# A minibinder at the tyrosine site of a CoA-binding protein

A tyrosine stood out from one helix of the target, a CoA-binding protein, offering a ring for packing and a hydroxyl for hydrogen bonding. Around it lay a polar loop and another helix bearing arginines and hydrophobic side chains.

Target sequence: MKNLDQQNTIKEILAKCETIAVVGFSRRQTRAGYYVPAYLHEHGYRIIPVNPYLDEALGVKAYSDLISIPDPVDLVLLFQRSEKVPPFVDQAIEIGAKALWMQSGIYNEAAAAEARSAGLDVVMNACMMVEHRRWVVYR

Starting minibinder, 65 residues: MSGFSPRERRLLAEMEVMMGFLRDQLKILRRHIREGTREQARDFTRNMMEQLRREFGPFLEELAQ

Predicted complex (target, then binder):
């Protein structure tokens, strides 16, 4: 049941979200925090890098935090340790995001419950790049 | 055509997913070899292998049976 719900949530996000704010965007191209958003950018998603130490990435403006993004955000994609997730839930709700995605190895059940009760779709412990490839292949 | 089981079709589809992942990672590795440092290429390879194990480990074990 739970795995089916997350799989359906993943498919809806991949099909409907256009603008993705990436918290913990890495300037190091060897890290998933770089090459996952780079993959998504190449496949038609608009990427907004969020990292206080970056002015620009992927040829687009980066922002120091979620709150400072002037554009609508559909999805907040997190490359943050599990214990650091909760403040970003509050921020995702504040900016009106529709979904929250915790990358591979990132879990926070309490944060996920809070986000869901506020109406957000939530994915935990999944790589959006691999799920996008799976979605294309299985379609 | 009807000779392929649902299991065989699933395994072929997962192979295609894994091949796409590896193709993308190879593009990144080529960039590091051409433009980056040995340390960047080593870090990338280590992270790639960890992600491969995480995302495709069970599939690879099933193939090896």
């Amino acid at each position: 049941m739970k795995n089916l719900d997350q799989q359906n949530t993943i498919k809806e996000i991949l099909a409907k979200c256009e603008t993705i704010a990436v918290v913990g965007f890495s300037r190091r191209q060897t890290r998933a925090g770089y090459y996952v958003p780079a993959y998504l950018h190449e496949h038609g998603y608009r990427i907004i890098p969020v990292n206080p130490y970056l002015d620009e990435a992927l040829g687009v403006k980066a922002y120091s935090d979620l709150i400072s993004i002037p554009d609508p955000v559909d999805l907040v994609l997190l490359f943050q340790r599990s214990e650091k997730v909760p403040p970003f839930v509050d921020q995702a709700i504040e900016i009106g995001a529709k979904a929250l995605w915790m990358q591979s190895g990132i879990y926070n059940e309490a944060a996920a419950a809070e986000a869901r009760s506020a109406g957000l779709d939530v994915v935990m412990n999944a790589c959006m790049m691999v799920e996008h490839r799976r979605w294309v292949v299985y379609r | 055509m009807s000779g392929f089981s649902p299991r065989e079709r699933r395994l072929l589809a997962e192979m295609e997913v894994m091949m796409g992942f590896l193709r993308d990672q190879l593009k990144i590795l080529r960039r590091h070899i051409r433009e980056g440092t040995r340390e960047q290429a080593r870090d990338f390879t280590r992270n790639m292998m960890e992600q491969l194990r995480r995302e495709f480990g069970p599939f690879l074990e099933e193939l090896a049976q």

All structures and binding outcomes here were computed predictions, and none was measured in an experiment.

The binder laid two helices across the site. The first ran from target Tyr138, past Arg133 and Tyr35, to the loop around Thr30, and the second returned past Tyr35 toward target Ser104 and Val130. Each mutant carried substitutions in the best binder so far, called the incumbent.

## p.Phe56Gln

Binder Phe56, in the second helix, rested against target Val130. With p.Phe56Gln introduced, the predicted affinity fell. The mutant could not be placed reliably, but a polar amide was probably a poor substitute for a ring covering valine.

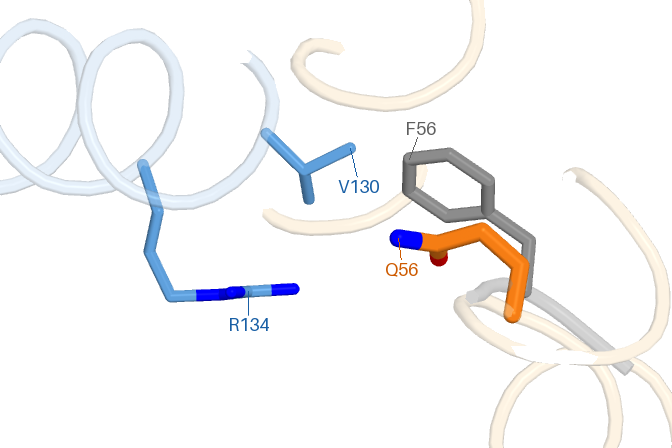
The p.Phe56Gln site, with the old side chain gray, the new one orange, and target Val130 and Arg134 blue. Here and below, any dashes link polar atoms that lie close in one sampled model; the text follows the consensus of the predictions, so the two can differ.

## p.Arg10Phe + p.Glu55Ala

Binder Arg10 grazed target Tyr138. Binder Glu55 hydrogen-bonded to target Ser104 and touched Cys127 and Val130, close to the like-charged Glu131. Against the incumbent, the pair likely lost on predicted binding. No dependable complex emerged; shortening Glu55 may have cost more in contact than it saved in repulsion.

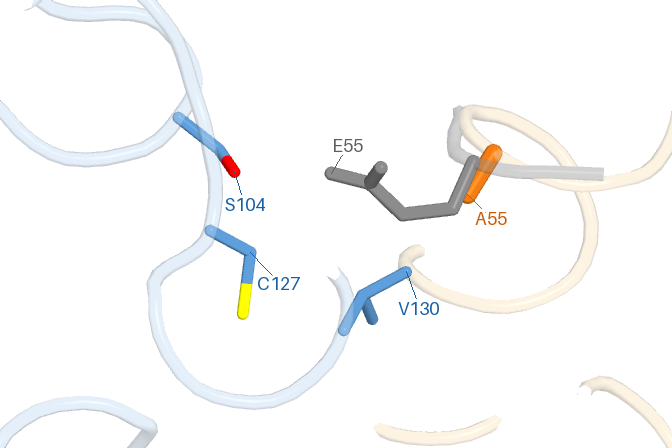
The p.Glu55Ala substitution, overlaid on the earlier pose, with target Ser104, Cys127 and Val130.

## p.Gln51His

Binder Gln51, in the second helix, lay against target Tyr35 and hydrogen-bonded to it. The prediction for p.Gln51His was a large improvement, and this mutant became the incumbent. Histidine made the same kinds of contact, so these alone did not explain the gain. Its flat, less flexible side chain may have fitted the tyrosine better while preserving the hydrogen bond.

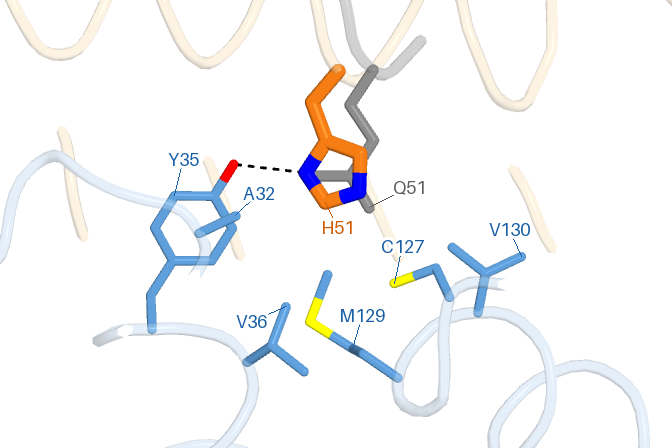
The p.Gln51His site amid target Tyr35, Val36, Cys127 and Met129.

## p.Phe21Ile + p.Gln40Asp + p.Arg54Leu

Binder Phe21 covered target Met129 and Val130, Gln40 brushed target Thr30, and Arg54 leaned on target Ser104. Placed in the incumbent, the substitutions seemed unfavorable to modelled binding. Ile21 and Leu54 kept those partners, and binder Asp43 gained a salt bridge to target Arg28, but the backbone of binder Gly20 lost its hydrogen bond to target Arg133. Branched isoleucine, now touching that arginine, may have displaced it.

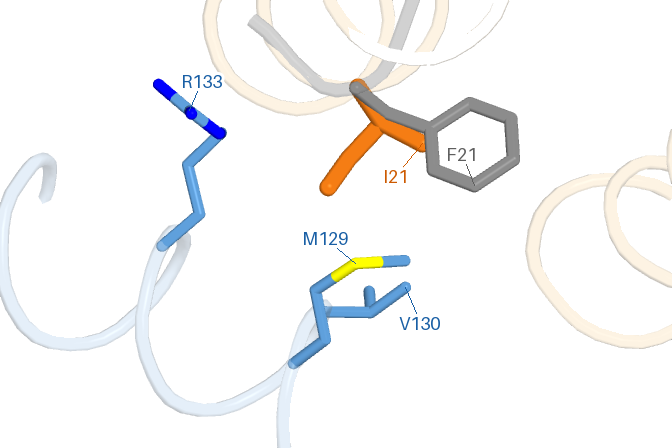
The p.Phe21Ile site with target Met129, Val130 and Arg133.

## p.Ala13Phe + p.Arg54Glu

Binder Ala13 sat against target Tyr138, and Arg54 against target Ser104. With both substitutions introduced, the computed affinity fell sharply. Glu54 still reached the serine, but Phe13 met target Arg134, and the binder shifted, losing its hold on target Val137. The ring was plausibly too large for a space that suited a methyl group, although the charge reversal could have contributed.

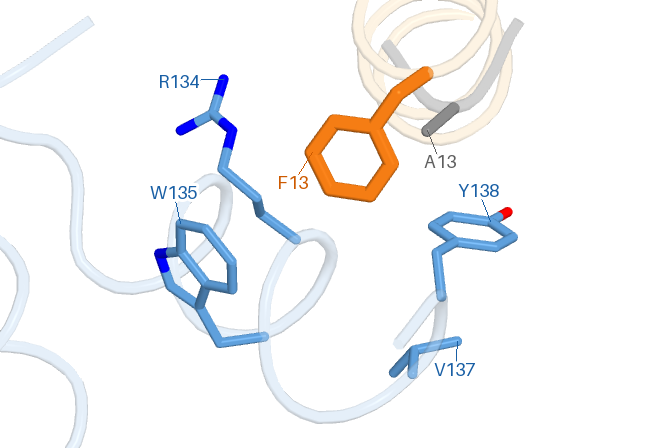
The p.Ala13Phe site with target Arg134, Trp135, Val137 and Tyr138.

## p.Gln40Tyr

Binder Gln40, early in the second helix, only skimmed target Thr30. Against the incumbent, p.Gln40Tyr was predicted to lose on binding. Tyrosine made equally faint contact, while binder Asn47 lost its hydrogen bond to the target's Thr30 backbone. The added bulk perhaps unsettled the fit against the loop.

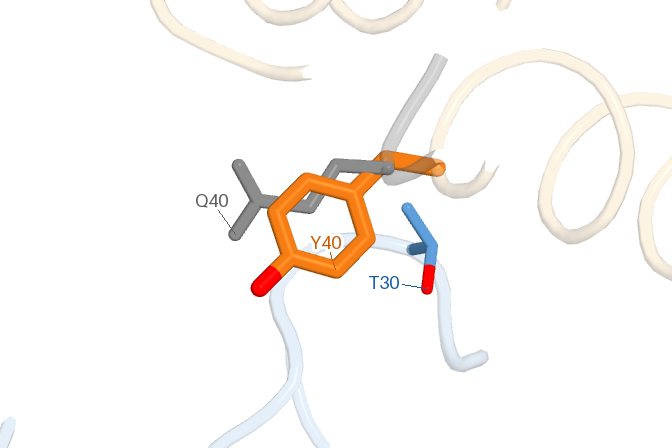
The p.Gln40Tyr site beside target Thr30.

## p.Arg31Leu + p.Asn47Gly

Binder Arg31 hydrogen-bonded to target Gln29, while binder Asn47 bonded to the backbone of target Thr30 and touched the target's own Arg31. The computed result was a large regression. Leu31 retained only packing, Gly47 had no lasting partner, and neighboring contacts with the loop disappeared. Removing hydrogen-bonding groups probably released the loop, and glycine may also have loosened the helix.

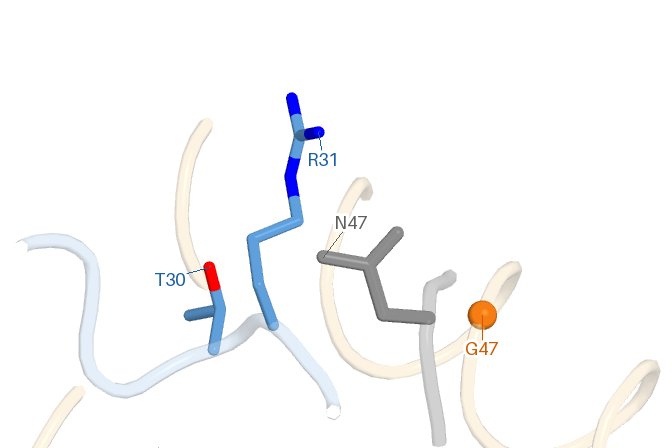
The p.Asn47Gly site with target Thr30 and Arg31.

## p.Val17Gln + p.Phe44Gln

Binder Val17 nestled among target Arg133, Arg134 and Val137, and binder Phe44 lay against target Thr30 and Tyr35. The pair appeared strongly unfavorable to predicted binding. No trustworthy arrangement was found. Both substitutions put amides into nonpolar contacts, where shedding water was presumably costly.

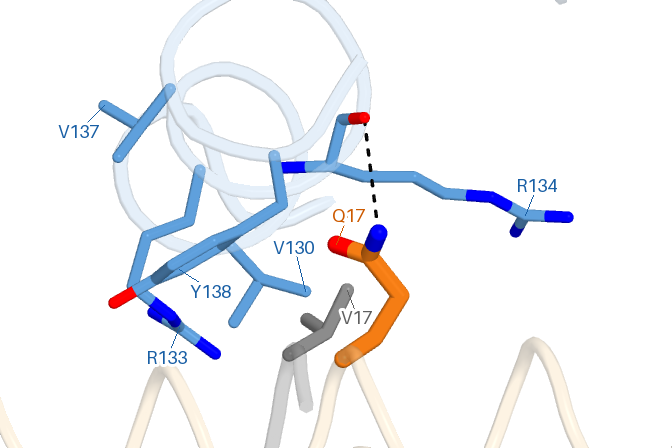
The p.Val17Gln site with target Arg133, Arg134 and Val137.

## p.Glu14Leu + p.Asp24Glu + p.His51Met

Binder Glu14 and Asp24 formed salt bridges with target Arg134 and Arg133, respectively. Asp24 also touched target Tyr39, and binder His51 engaged target Tyr35. With these substitutions introduced, the expected affinity dropped steeply. The binder's placement became uncertain, but leucine could not supply a salt bridge, and methionine was unlikely to replace histidine's hydrogen bond.

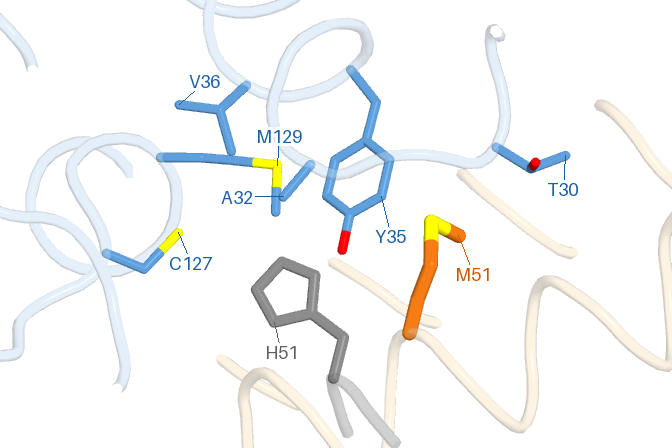
The p.His51Met site with target Tyr35, Val36, Cys127 and Met129.

## p.Ala13Leu + p.Glu14Trp + p.His51Val

Binder Ala13, Glu14 and His51 met target Tyr138, Arg134 and Tyr35, respectively. Against the incumbent, this mutant likely lost heavily on computed binding. Its contacts could not be assigned with confidence. Crowding on the first helix, the missing charge and valine's lack of a hydrogen-bonding side chain were all possible causes.

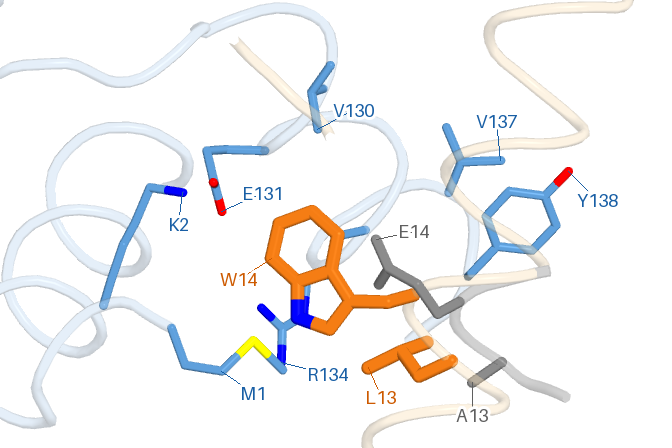
The p.Ala13Leu + p.Glu14Trp sites with target Arg134, Val137 and Tyr138.

## p.Lys27Arg + p.His32Phe

On the binder's first helix, Lys27 had no regular partner, and His32 rested on target Gln29 and Thr30. The prediction was an improvement, and both substitutions joined His51 in the incumbent. Arg27 formed a salt bridge with target Glu42, Phe32 kept the loop contacts, and binder Gln40 and Asp43 settled against target Thr30. Arginine's reach and a snugger fit at the loop may both have helped; neither substitution was tested alone.

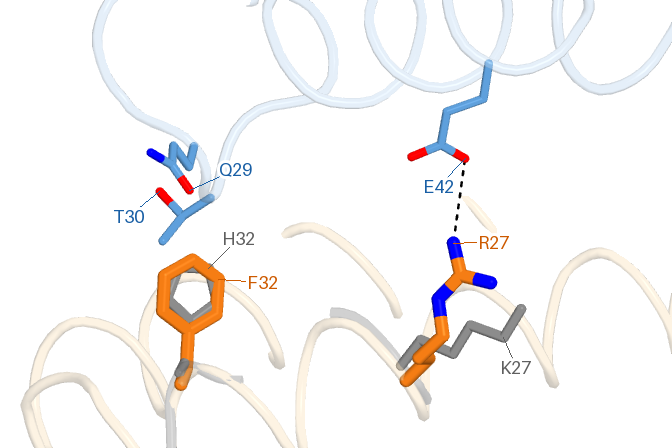
The p.Lys27Arg + p.His32Phe sites with target Gln29, Thr30 and Glu42.

## p.Glu14Gln

Binder Glu14 was ion-paired with target Arg134. Placed in the incumbent, p.Glu14Gln seemed unfavorable to modelled binding. Glutamine lost the bridge and merely brushed target Tyr138. Because the two side chains are nearly the same size, the negative charge was probably what mattered.

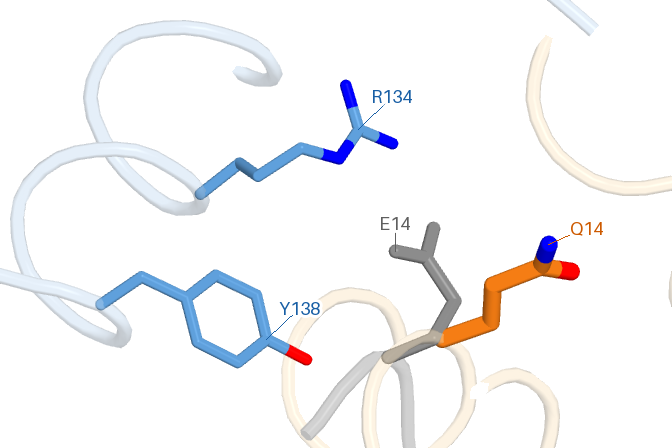
The p.Glu14Gln site with target Arg134 and Tyr138.

## p.Gln25Phe + p.Asn47Asp + p.His51Asp

Binder Gln25 and His51 both met target Tyr35, and binder Asn47 bonded to the target's Thr30 backbone. With all three replaced, the predicted affinity fell markedly. Phe25 found no stable contact, and Asp51 kept a hydrogen bond to the tyrosine but no packing. Asp47 traded its backbone bond for a salt bridge with target Arg31, while binder Arg27 parted from target Glu42. The new ion pair apparently could not repay these losses.

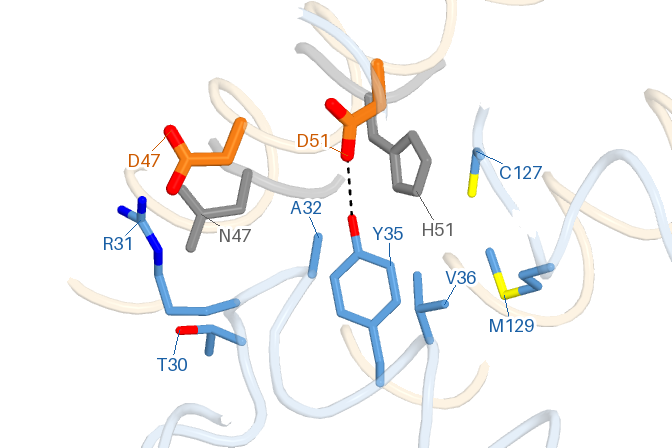
The p.Asn47Asp + p.His51Asp sites with target Thr30, Arg31 and Tyr35.

## p.Val17Leu + p.Asn47His + p.His51Asn

Binder Val17 touched target Arg133, Arg134 and Val137, while binder Asn47 and His51 bonded to target Thr30 and Tyr35. Against the incumbent, the mutant was predicted to lose by a wide margin. It had no well-defined placement. Since each substitution roughly preserved polarity, altered length and shape were the likelier causes.

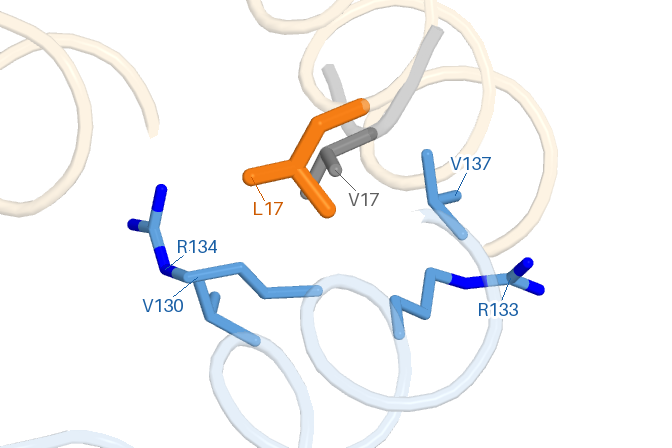
The p.Val17Leu site with target Val130, Arg133, Arg134 and Val137.

## p.Gln25Met + p.Glu35Asn + p.Leu52Phe

Binder Gln25 lay against target Tyr35, whereas binder Glu35 and Leu52 made no persistent contact with the target. The computed result was an improvement, and all three substitutions were carried forward. Met25 spanned target Tyr35 and Met129, and binder Asp24 also reached Met129. A flexible, nonpolar side chain plausibly suited this patch. Asn35 and Phe52 still lacked target partners, though indirect contributions could not be excluded.

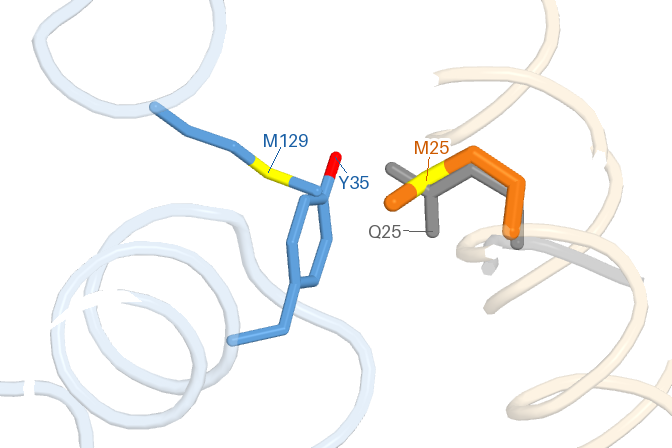
The p.Gln25Met site with target Tyr35 and Met129.

## p.Asp24Glu + p.Glu55Met

Binder Asp24 paired with target Arg133 and touched Met129; binder Glu55 bonded to target Ser104 and touched Val130. The substitutions appeared highly unfavorable to predicted binding. Glu24 lay against target Tyr39 and Met129 without the salt bridge, and Met55 against target Ser104 and Cys127 without the hydrogen bond. Binder His51 gave up its packing with target Tyr35 and engaged Ser104 and Cys127. Keeping the charge at position 24 was seemingly not enough to preserve this polar network.

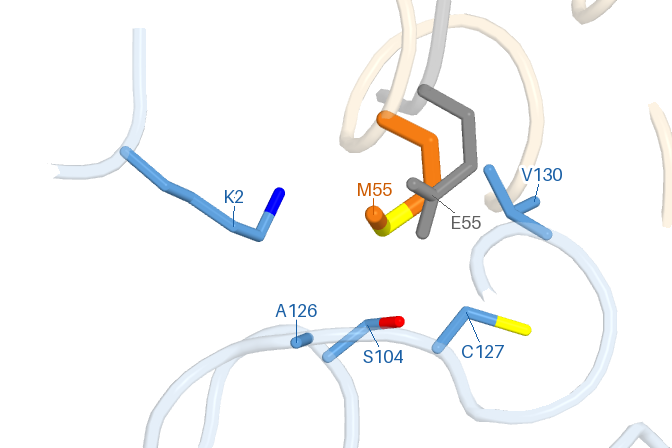
The p.Glu55Met site with target Ser104, Cys127 and Val130.

## p.Arg46Glu

Binder Arg46, in the second helix, had no lasting contact with the target. With p.Arg46Glu introduced, the predicted affinity held about steady, and the incumbent was retained. Glutamate also found no partner, which probably explained why reversing the charge mattered so little.

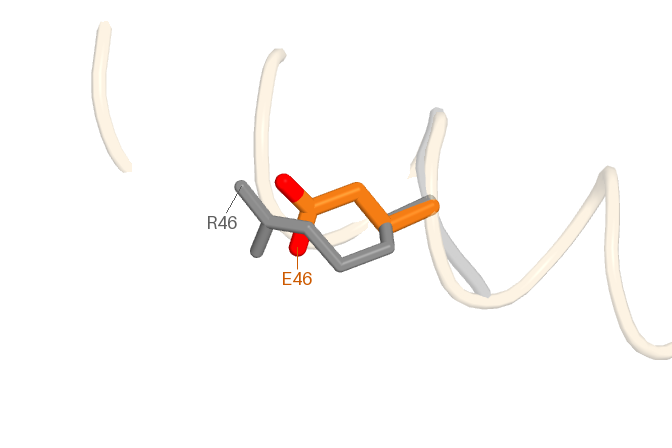
The p.Arg46Glu site, with no target residue near enough to show.

## p.Phe4Tyr

Binder Phe4 occupied a loop away from the interface. Against the incumbent, p.Phe4Tyr likely tied on modelled binding and was not adopted. Tyrosine likewise stayed clear of the target, presumably leaving its hydroxyl nothing to contribute.

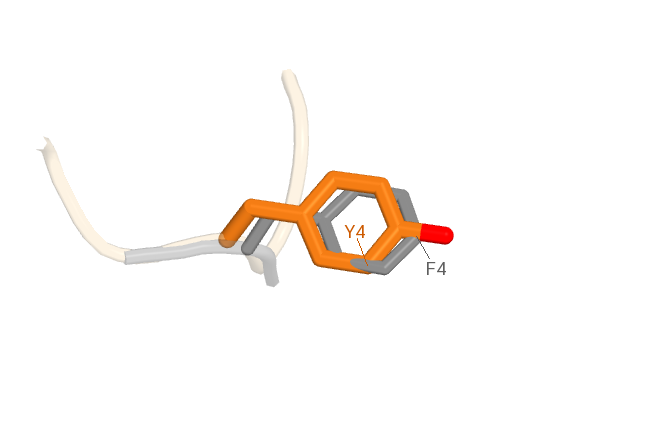
The p.Phe4Tyr site, with no target residue close enough to draw.

## p.Arg10Glu + p.Met25Phe

Binder Arg10 grazed target Tyr138, and binder Met25 contacted target Tyr35 and Met129. The prediction was a regression from the incumbent. Glu10 remained peripheral, while Phe25 again failed to engage. Binder Met48 reached target Tyr35, but binder Ile28 left it and Asp24 left target Met129. The rigid ring probably could not follow methionine's path, although an effect of Glu10 remained possible.

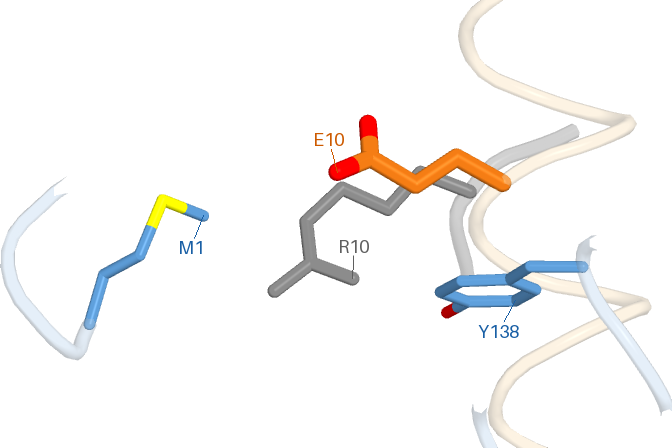
The p.Arg10Glu site with target Met1 and Tyr138.

## The resulting binder and its site

The best design carried p.Gln25Met + p.Lys27Arg + p.His32Phe + p.Glu35Asn + p.Gln51His + p.Leu52Phe. It was predicted to bind far better than the starting design, with a confidently modelled interface.

Final sequence: MSGFSPRERRLLAEMEVMMGFLRDMLRILRRFIRNGTREQARDFTRNMMEHFRREFGPFLEELAQ

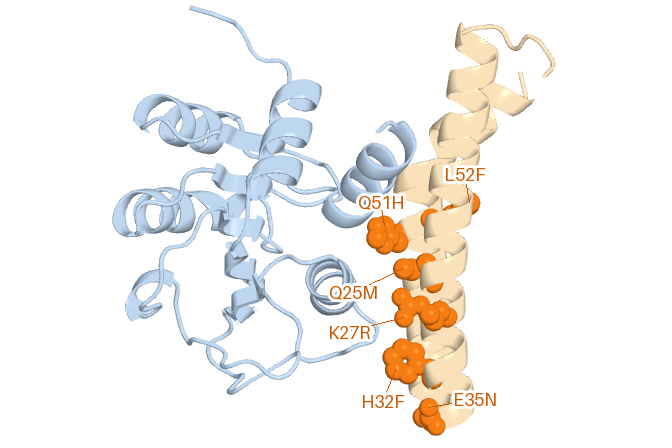
The whole final complex, with the target pale blue, the binder pale orange and the substituted side chains as orange spheres.

The predictions favored surrounding target Tyr35 with binder His51, which both packed and hydrogen-bonded, and the nonpolar Met25, Ile28 and Phe44. Only histidine's benefit was isolated. Along the target helix from Met129 to Tyr138, they favored a small residue at binder position 13 and hydrophobic ones at 17, 21 and 56.

Around this core, the preferred designs matched charges: binder Glu14, Asp24, Asp43 and Arg27 faced target Arg134, Arg133, Arg28 and Glu42, respectively. Binder Asn47 and Glu55 supplied hydrogen bonds to the target's Thr30 backbone and Ser104, and binder Phe32 covered the polar loop. Binder positions 4 and 46 tolerated the substitutions tried.

The predictions argued most directly against neutralizing binder Glu14, making Phe56 polar or placing tyrosine at 40. Less certainly, because the substitutions came in groups, they disfavored bulk at 13, phenylalanine at 25, a longer acid at 24, and replacing Val17, Asn47, His51 or Glu55.